# A minibinder against a Sphingobacterium lipocalin-like protein

An aspartate stands out among the phenylalanines, glycines and serines that line the strands of this site. It belongs to the target, a lipocalin-like domain-containing protein from Sphingobacterium, against which variants of an 89-residue minibinder were ranked. All structures and binding effects here were computed, not measured.

Target sequence: MKMKLTYAAVLGLMSLAIVGCSKDDDPKPVNFKDHNVTATITLSKEFKKAEQDNFSVTISGGKENGTFVDWDVNGTKRTDDIVHLGTDDFDGGKTIVLKSLEKFQFGSLDFGGFEFGNTPYTVTWKIEDNGKVLDEGSKVVVKDADPKFLKMFSFNEID

Starting binder: RRLRSLKIAIGPNGEVIIELPDDIDPAEVFRSPDGIEVLEEDDDSVTIRIDTPLGSVTVTVDKDTYEATPHSVPSDGGMFFLTAFFFVD

Structure prediction before any mutation:
């Protein structure tokens, strides 16, 4: 069955803007920084699909050779080029740990959700890159005051 | 050369967030031929189509505020995320 992917995250539109008078010179080498990423995302027990809560996580890691790395998701190996988790994966509250299974050079982590029902929920996150915490925190998502949560990360440093 | 990213998030009610580095003019990125196509542009906005292996997304972006209007929204109540990488000098 073919499915429209209305929630797909996509890694890797590479746009090279070369303006002006290129000659036969070779491009200079690019030295990408290596990344090993662990993302830990916890939704509290108040998070429920039945309460019209929603949450999405998308993560991918690309290597210089154009291939994608695999991920460990709560002990299960995922070989999808882009790993997507949705509301069903978090329903009733859950901690999900996503770990890259090899180093990569450019990649993306995006996650977020909305509260449209009447039951607030809490998002807790910790994002590590090469053993260093890039970001961590906790937030209560509440329909009428602060109804959305969003975090977006790129792993794309060049030395 | 520096590698930069464009990020787009589209929520289930048509909320759109676009993240681009502050020193990059969106019109210059959106004029790139590599998977981003300008469909329409006036003084205040630009409409782009972004082609991906998983499908196409079309958005209209306000040039001053970076507010975006998607031409489609996620149908299952979740969020759509897009990341595009590009080089700048």
């Amino acid at each position: 069955m073919k499915m429209k992917l209305t929630y797909a995250a996509v890694l890797g539109l590479m746009s090279l803007a070369i303006v002006g008078c290129s000659k036969d010179d070779d491009p200079k080498p690019v030295n990408f920084k290596d990344h090993n990423v662990t993302a830990t995302i916890t939704l509290s027990k108040e998070f429920k699909k039945a309460e019209q809560d929603n949450f999405s996580v998308t993560i991918s890691g690309g290597k210089e050779n154009g291939t994608f790395v695999d991920w460990d998701v709560n002990g299960t190996k995922r070989t999808d080029d882009i790993v997507h988790l949705g509301t069903d994966d978090f329903d009733g509250g859950k901690t999900i740990v996503l770990k890259s299974l090899e180093k990569f050079q450019f990649g993306s982590l995006d996650f977020g959700g909305f509260e449209f029902g009447n039951t607030p929920y809490t998002v807790t996150w910790k994002i590590e890159d090469n053993g260093k915490v890039l970001d961590e925190g906790s937030k209560v998502v509440v329909k009428d005051a602060d109804p959305k949560f969003l975090k977006m990360f790129s792993f794309n440093e060049i030395d | 050369r520096r590698l930069r990213s464009l990020k787009i998030a589209i929520g289930p009610n048509g909320e759109v967030i676009i993240e681009l580095p502050d020193d990059i003019d969106p019109a210059e990125v959106f004029r790139s031929p590599d998977g981003i196509e300008v469909l329409e542009e006036d003084d205040d906005s630009v409409t782009i189509r972004i082609d991906t292996p998983l499908g196409s997304v079309t958005v209209t972006v306000d040039k001053d505020t970076y507010e975006a209007t998607p031409h489609s929204v996620p149908s299952d109540g979740g969020m759509f995320f897009l990341t595009a990488f590009f080089f700048v000098d």

That aspartate, target D110, formed a salt bridge with K7 on the binder's first strand. The binder's seventh strand laid F81, F85 and F87 across the site. Each mutant was compared with its parent, the best design up to that point.

## The first and seventh strands

In terms of predicted binding, K7R with L54D was a step backward. Binder K7 had supplemented its salt bridge with hydrogen bonds to target S108 and the F153 backbone, while binder loop residue L54 lay against target L5 and A8. The mutant could not be placed reliably, and neither change could be singled out.

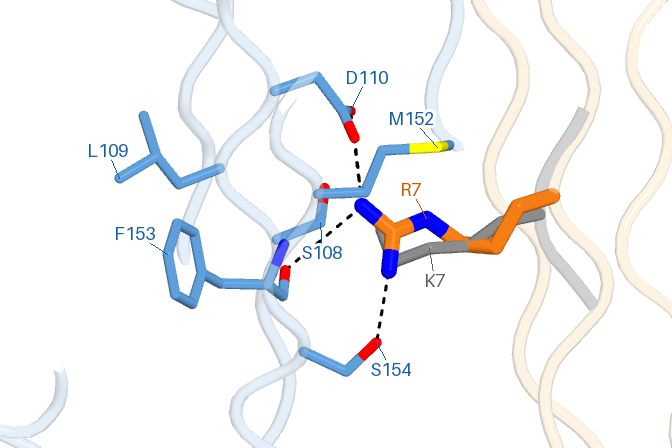
K7R near target S108, D110 and F153, with the old side chain gray, the new one orange and target residues blue. Each close-up shows one of several predicted models, with close polar atoms joined by dashes; the text goes by what most predictions agree on, which may be fewer bonds.

S32G with F81A was predicted to hinder binding. Binder S32, in the first helix, had only grazed target S15, whereas F81 rested on target D110, F111 and L150. No dependable arrangement emerged. Losing the ring probably left a gap, although glycine may also have loosened the helix.

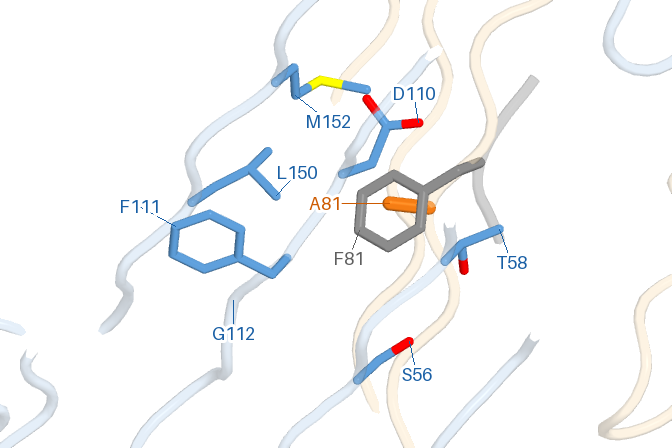
F81A near target D110, F111 and L150.

The mutant carrying P74A and F85A was modelled as a weaker binder, its position again uncertain. Binder P74, in a loop, had no lasting contact, but F85 had covered target F106, G107, S154 and N156. Alanine could hardly fill that space, making it the likelier, though unisolated, cause.

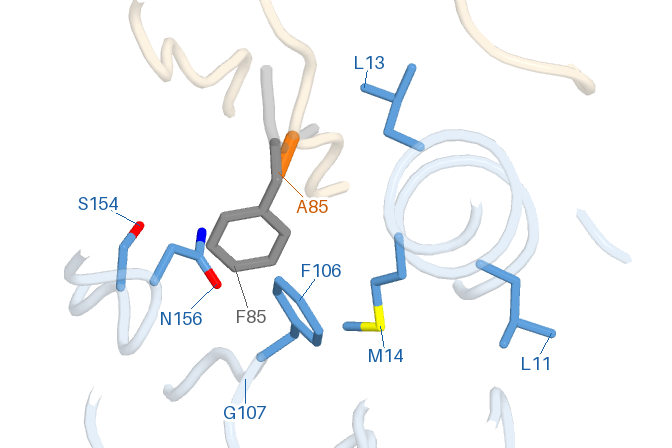
F85A near target F106, G107, S154 and N156.

## The loop before the seventh strand, and the amino terminus

With G77S and G78E, the computed association improved, and this mutant became the parent. The binder's loop glycines had only brushed target Y7 and N54. In a shifted pose, S77 skimmed target N54 and E78 hydrogen-bonded to target H84. Glutamate's reach plausibly helped, despite some lost hydrophobic packing elsewhere, but the two changes were not separated.

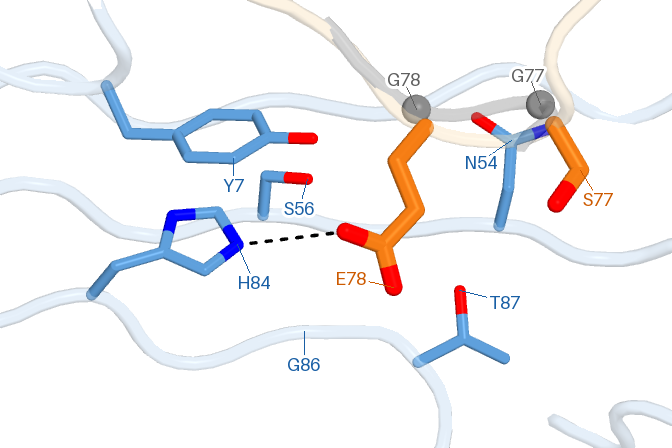
G78E and G77S near target Y7, N54 and H84.

Relative to this parent, K7R alone was predicted to disfavor complex formation strongly. The lysine's network with target S108, D110 and F153 gave way to a complex that could not be modelled with confidence. Since arginine kept the positive charge, its larger, flat head group was presumably the difficulty.

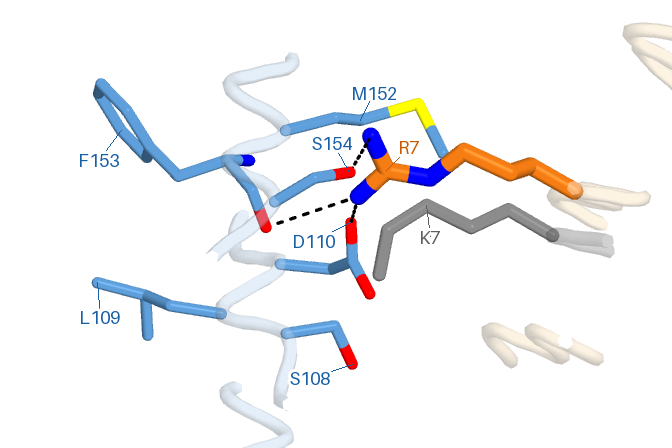
K7R near target S108, D110, M152 and S154.

R4A improved predicted affinity and was carried forward. Both side chains at this first-strand position scarcely reached target N156, but the binder resettled: its L3 backbone gained a hydrogen bond to target N156, S5 gained one to target S154, and E15 met target K148. The benefit therefore looked indirect.

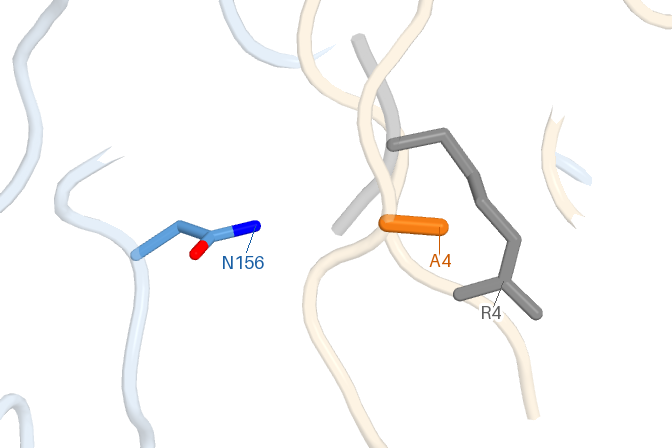
R4A beside target N156.

For computed binding, R1Y was a step back from the parent. The binder's terminal arginine had lightly touched target T6, V30 and I158; tyrosine just reached target S22. A backbone hydrogen bond between binder F85 and target A9 disappeared, but the local contacts explained little.

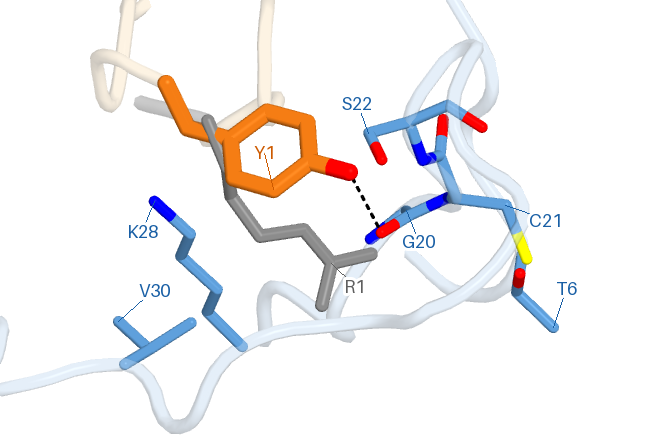
R1Y near target T6, S22 and V30.

A4I was binding-neutral in the prediction, so alanine stayed. Isoleucine kept the glancing contact with target N156 and added another with target L5, while a few contacts elsewhere came and went. Removing arginine from this position apparently mattered more than the size of its replacement.

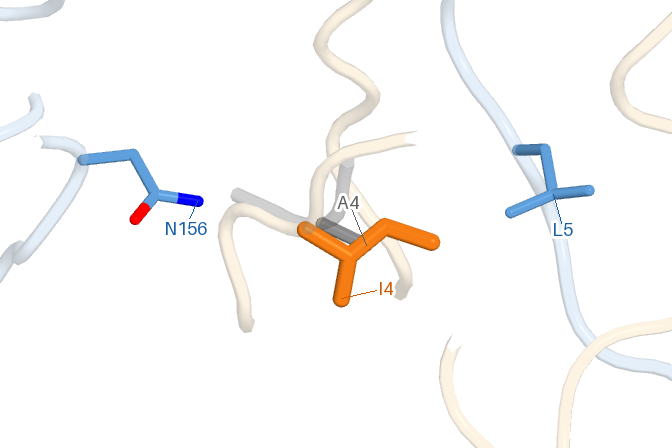
A4I near target L5 and N156.

## The surrounding loops and the seventh strand

P33V with F80H gave a stronger predicted binder, which became the parent. Binder loop residue 33 gave up its packing on target Y7, and strand residue 80 traded packing on target L13 for a faint touch of Y7. As the pose moved, binder K7 settled against target D110, and E78 gained packing on target G86 and a hydrogen bond to T87. These gains may explain the result, though neither change could claim it alone.

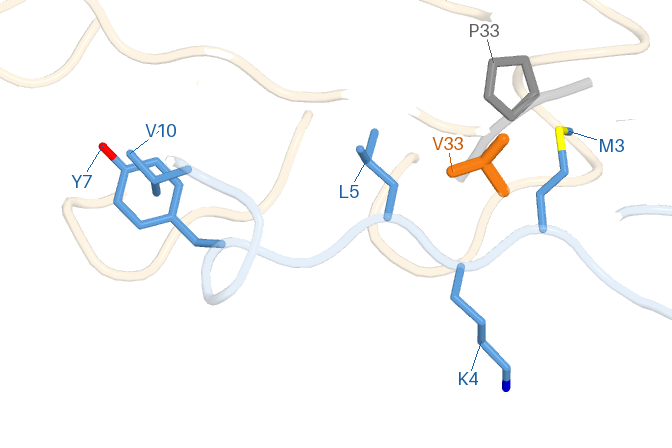
P33V near target Y7 and V10.

With M79K and F86Y, the modelled association deteriorated sharply, leaving no trustworthy placement. Binder M79 had lain across target G112, G113, F114 and L150, while F86 had no persistent contact. A charge on that nonpolar patch would probably be costly, although the tyrosine could have contributed.

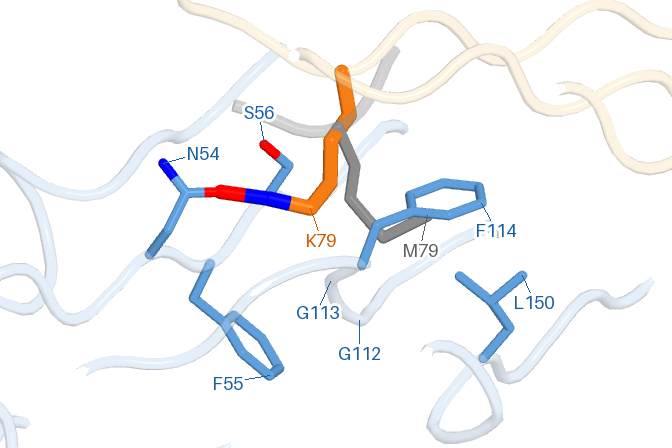
M79K near target G112, G113, F114 and L150.

I24V seemed to leave predicted complex formation unaffected and was not kept. Neither side chain at this binder loop position held a contact with the target, so trimming one carbon had little to disturb.

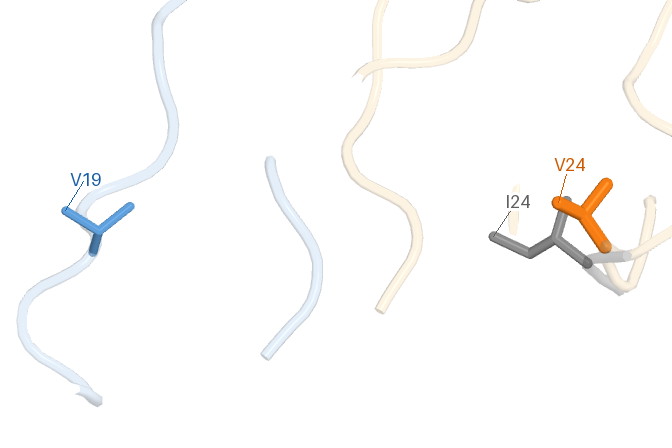
I24V with target V19.

L54E with V88F weakened computed affinity. Binder position 54 had no stable contact before or after, while F88, on the seventh strand, newly reached target M3. The binder shifted, gaining contacts with target V10 and L11 but losing its L3 backbone hydrogen bond to target N156 and its K7 packing on target D110. This mixed exchange pointed to no single cause.

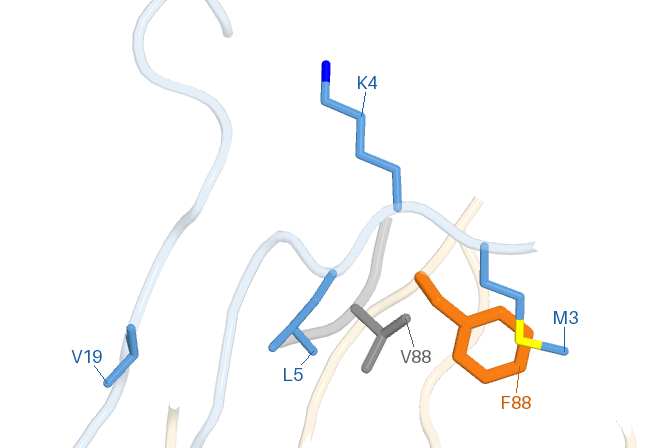
V88F near target M3 and L5.

## Around the aspartate and across the site

In predicted binding, K7R on the current parent was a large step backward. Arginine kept the salt bridge to target D110 and the bond to the F153 backbone, but hydrogen-bonded to target S154 instead of S108. In the shifted pose, binder T83 also lost its hold on target S108. Lysine's compact tip seemed better suited to serving the aspartate and that serine together.

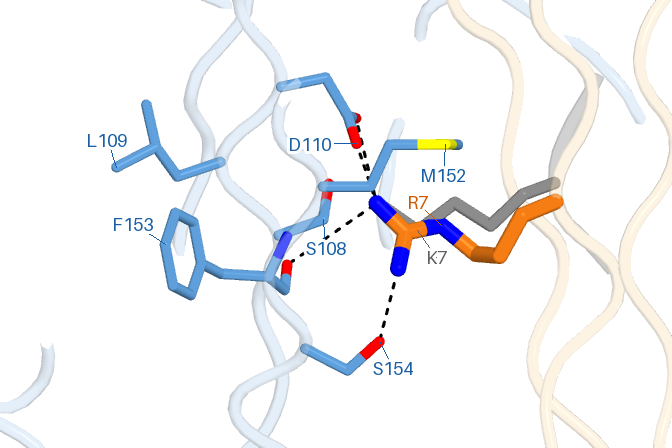
K7R near target S108, D110, F153 and S154.

P12A with E78P hindered binding in the model. Alanine preserved the binder loop's packing on target F114 and F116. Proline at 78, however, surrendered the hydrogen bonds to target H84 and T87 and leaned on target M3, while binder M79 slipped off target G113 and L150. That made the rigid, nonpolar proline the more plausible cause, without isolating it.

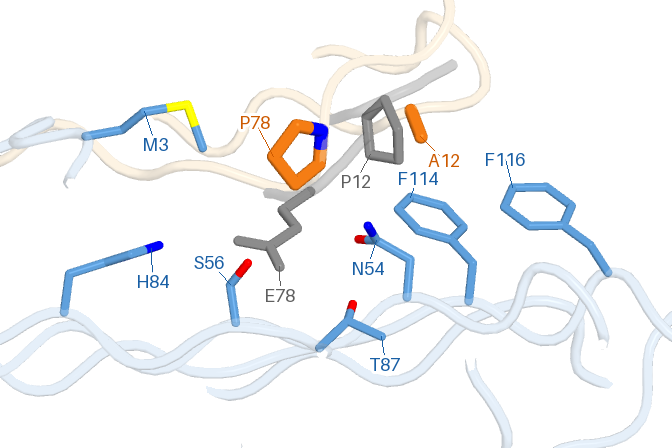
E78P and P12A near target H84, T87, F114 and F116.

K7L with G35M produced a far weaker predicted binder. Leucine retained only the packing on target M152, having no way to form lysine's salt bridge or hydrogen bonds. Binder loop position 35, previously out of contact, merely grazed target Y7, and binder E78 lost contacts with target G86 and T87. The missing polar network probably dominated.

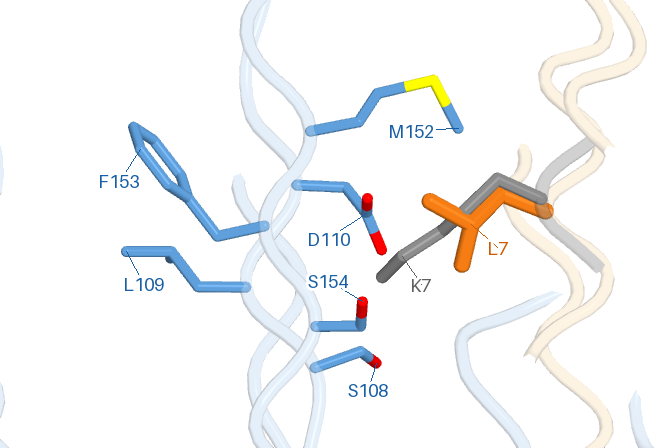
K7L near target S108, D110 and M152.

With K7R and M79F, the predicted association deteriorated. Arginine again missed target S108. Phenylalanine kept methionine's contacts with target S56, G112, G113 and L150, exchanging F114 for K148. The setback was smaller than for K7R alone, hinting at some compensation, but M79F was never tried by itself.

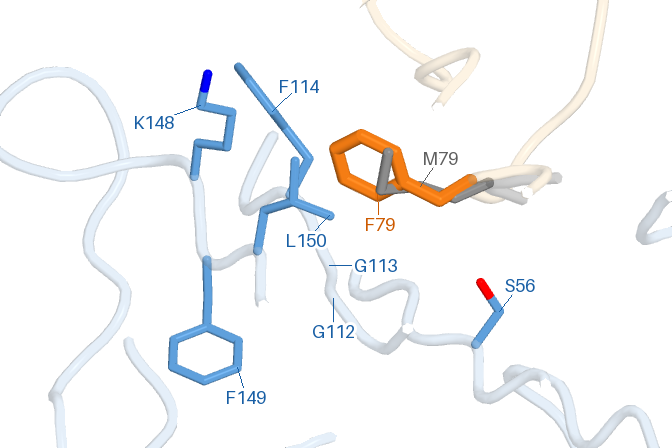
M79F near target G112, F114, K148 and L150.

Relative to the parent, V33W left computed complex formation about the same, and valine stayed. Where valine had made no regular contact, tryptophan rested on target M3 and L5, but the pose moved and binder K7 lost its packing on target D110. The two effects may have cancelled.

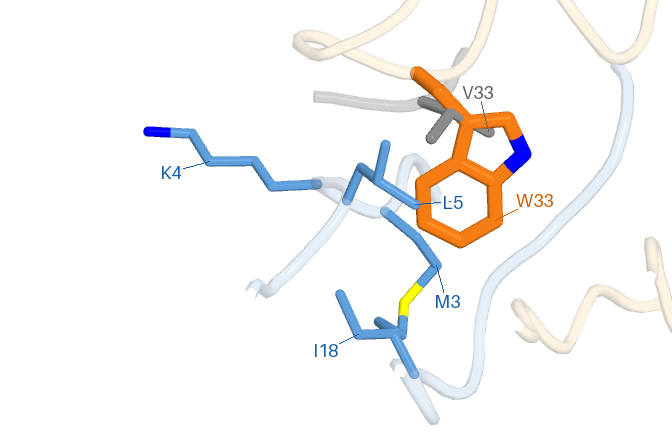
V33W near target M3 and L5.

E78L with F87Y greatly weakened predicted affinity, and no convincing complex emerged. Leucine could not reproduce binder E78's hydrogen bonds to target H84 and T87, while tyrosine added a hydroxyl to a ring that had nestled among target V30, F32 and I158. Either change could have been responsible.

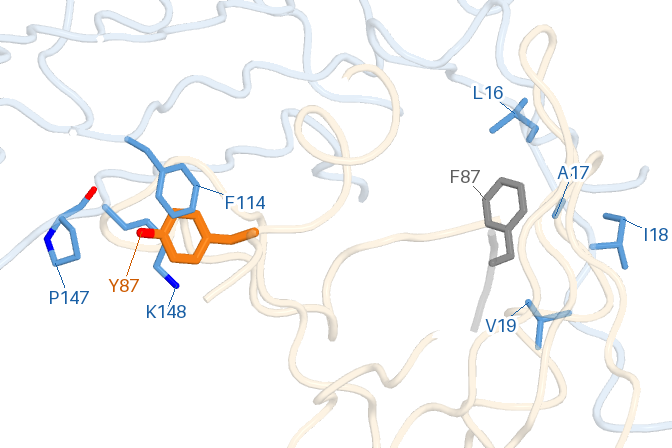
F87Y, laid onto the parent's pose, with target L16, A17, I18 and V19.

## What the site asks of a binder

The best design carried R4A, P33V, G77S, G78E and F80H. Its predicted binding ranked far above that of the start, with a confidently modelled interface.

Final binder: RRLASLKIAIGPNGEVIIELPDDIDPAEVFRSVDGIEVLEEDDDSVTIRIDTPLGSVTVTVDKDTYEATPHSVPSDSEMHFLTAFFFVD

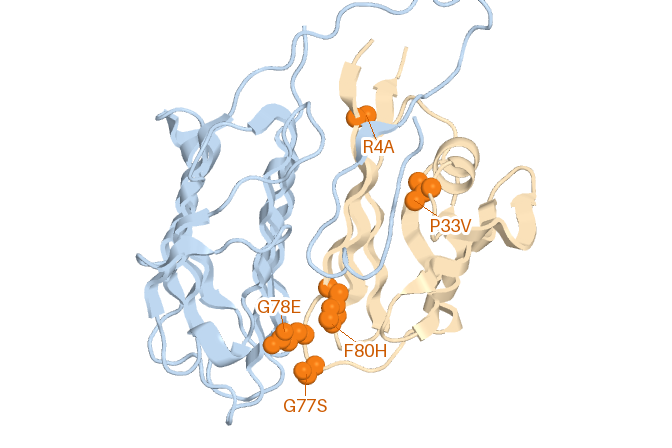
The final complex, with the target pale blue, the binder pale orange and side chains that differ from the start as orange spheres.

The predictions favor lysine at binder position 7, engaging target D110, S108 and the F153 backbone, with binder S5 and T83 adding hydrogen bonds to target S154 and S108. They also favor glutamate at binder 78, facing target H84 and T87, and a nonpolar side chain at 79, over target G112, G113 and L150. Phenylalanines at binder 81, 85 and 87 supplied much of the packing. Support for these choices at 78, 79 and the three rings came only from paired changes.

At binder position 4, the predictions prefer alanine or isoleucine to arginine, and they show no reward for extra bulk at 33. Most clearly, they argue against replacing K7, even with arginine. More tentatively, they disfavor shrinking the rings at 81 and 85, adding a hydroxyl at 87, placing a charge at 79 or an acid at 54, and removing the carboxylate at 78.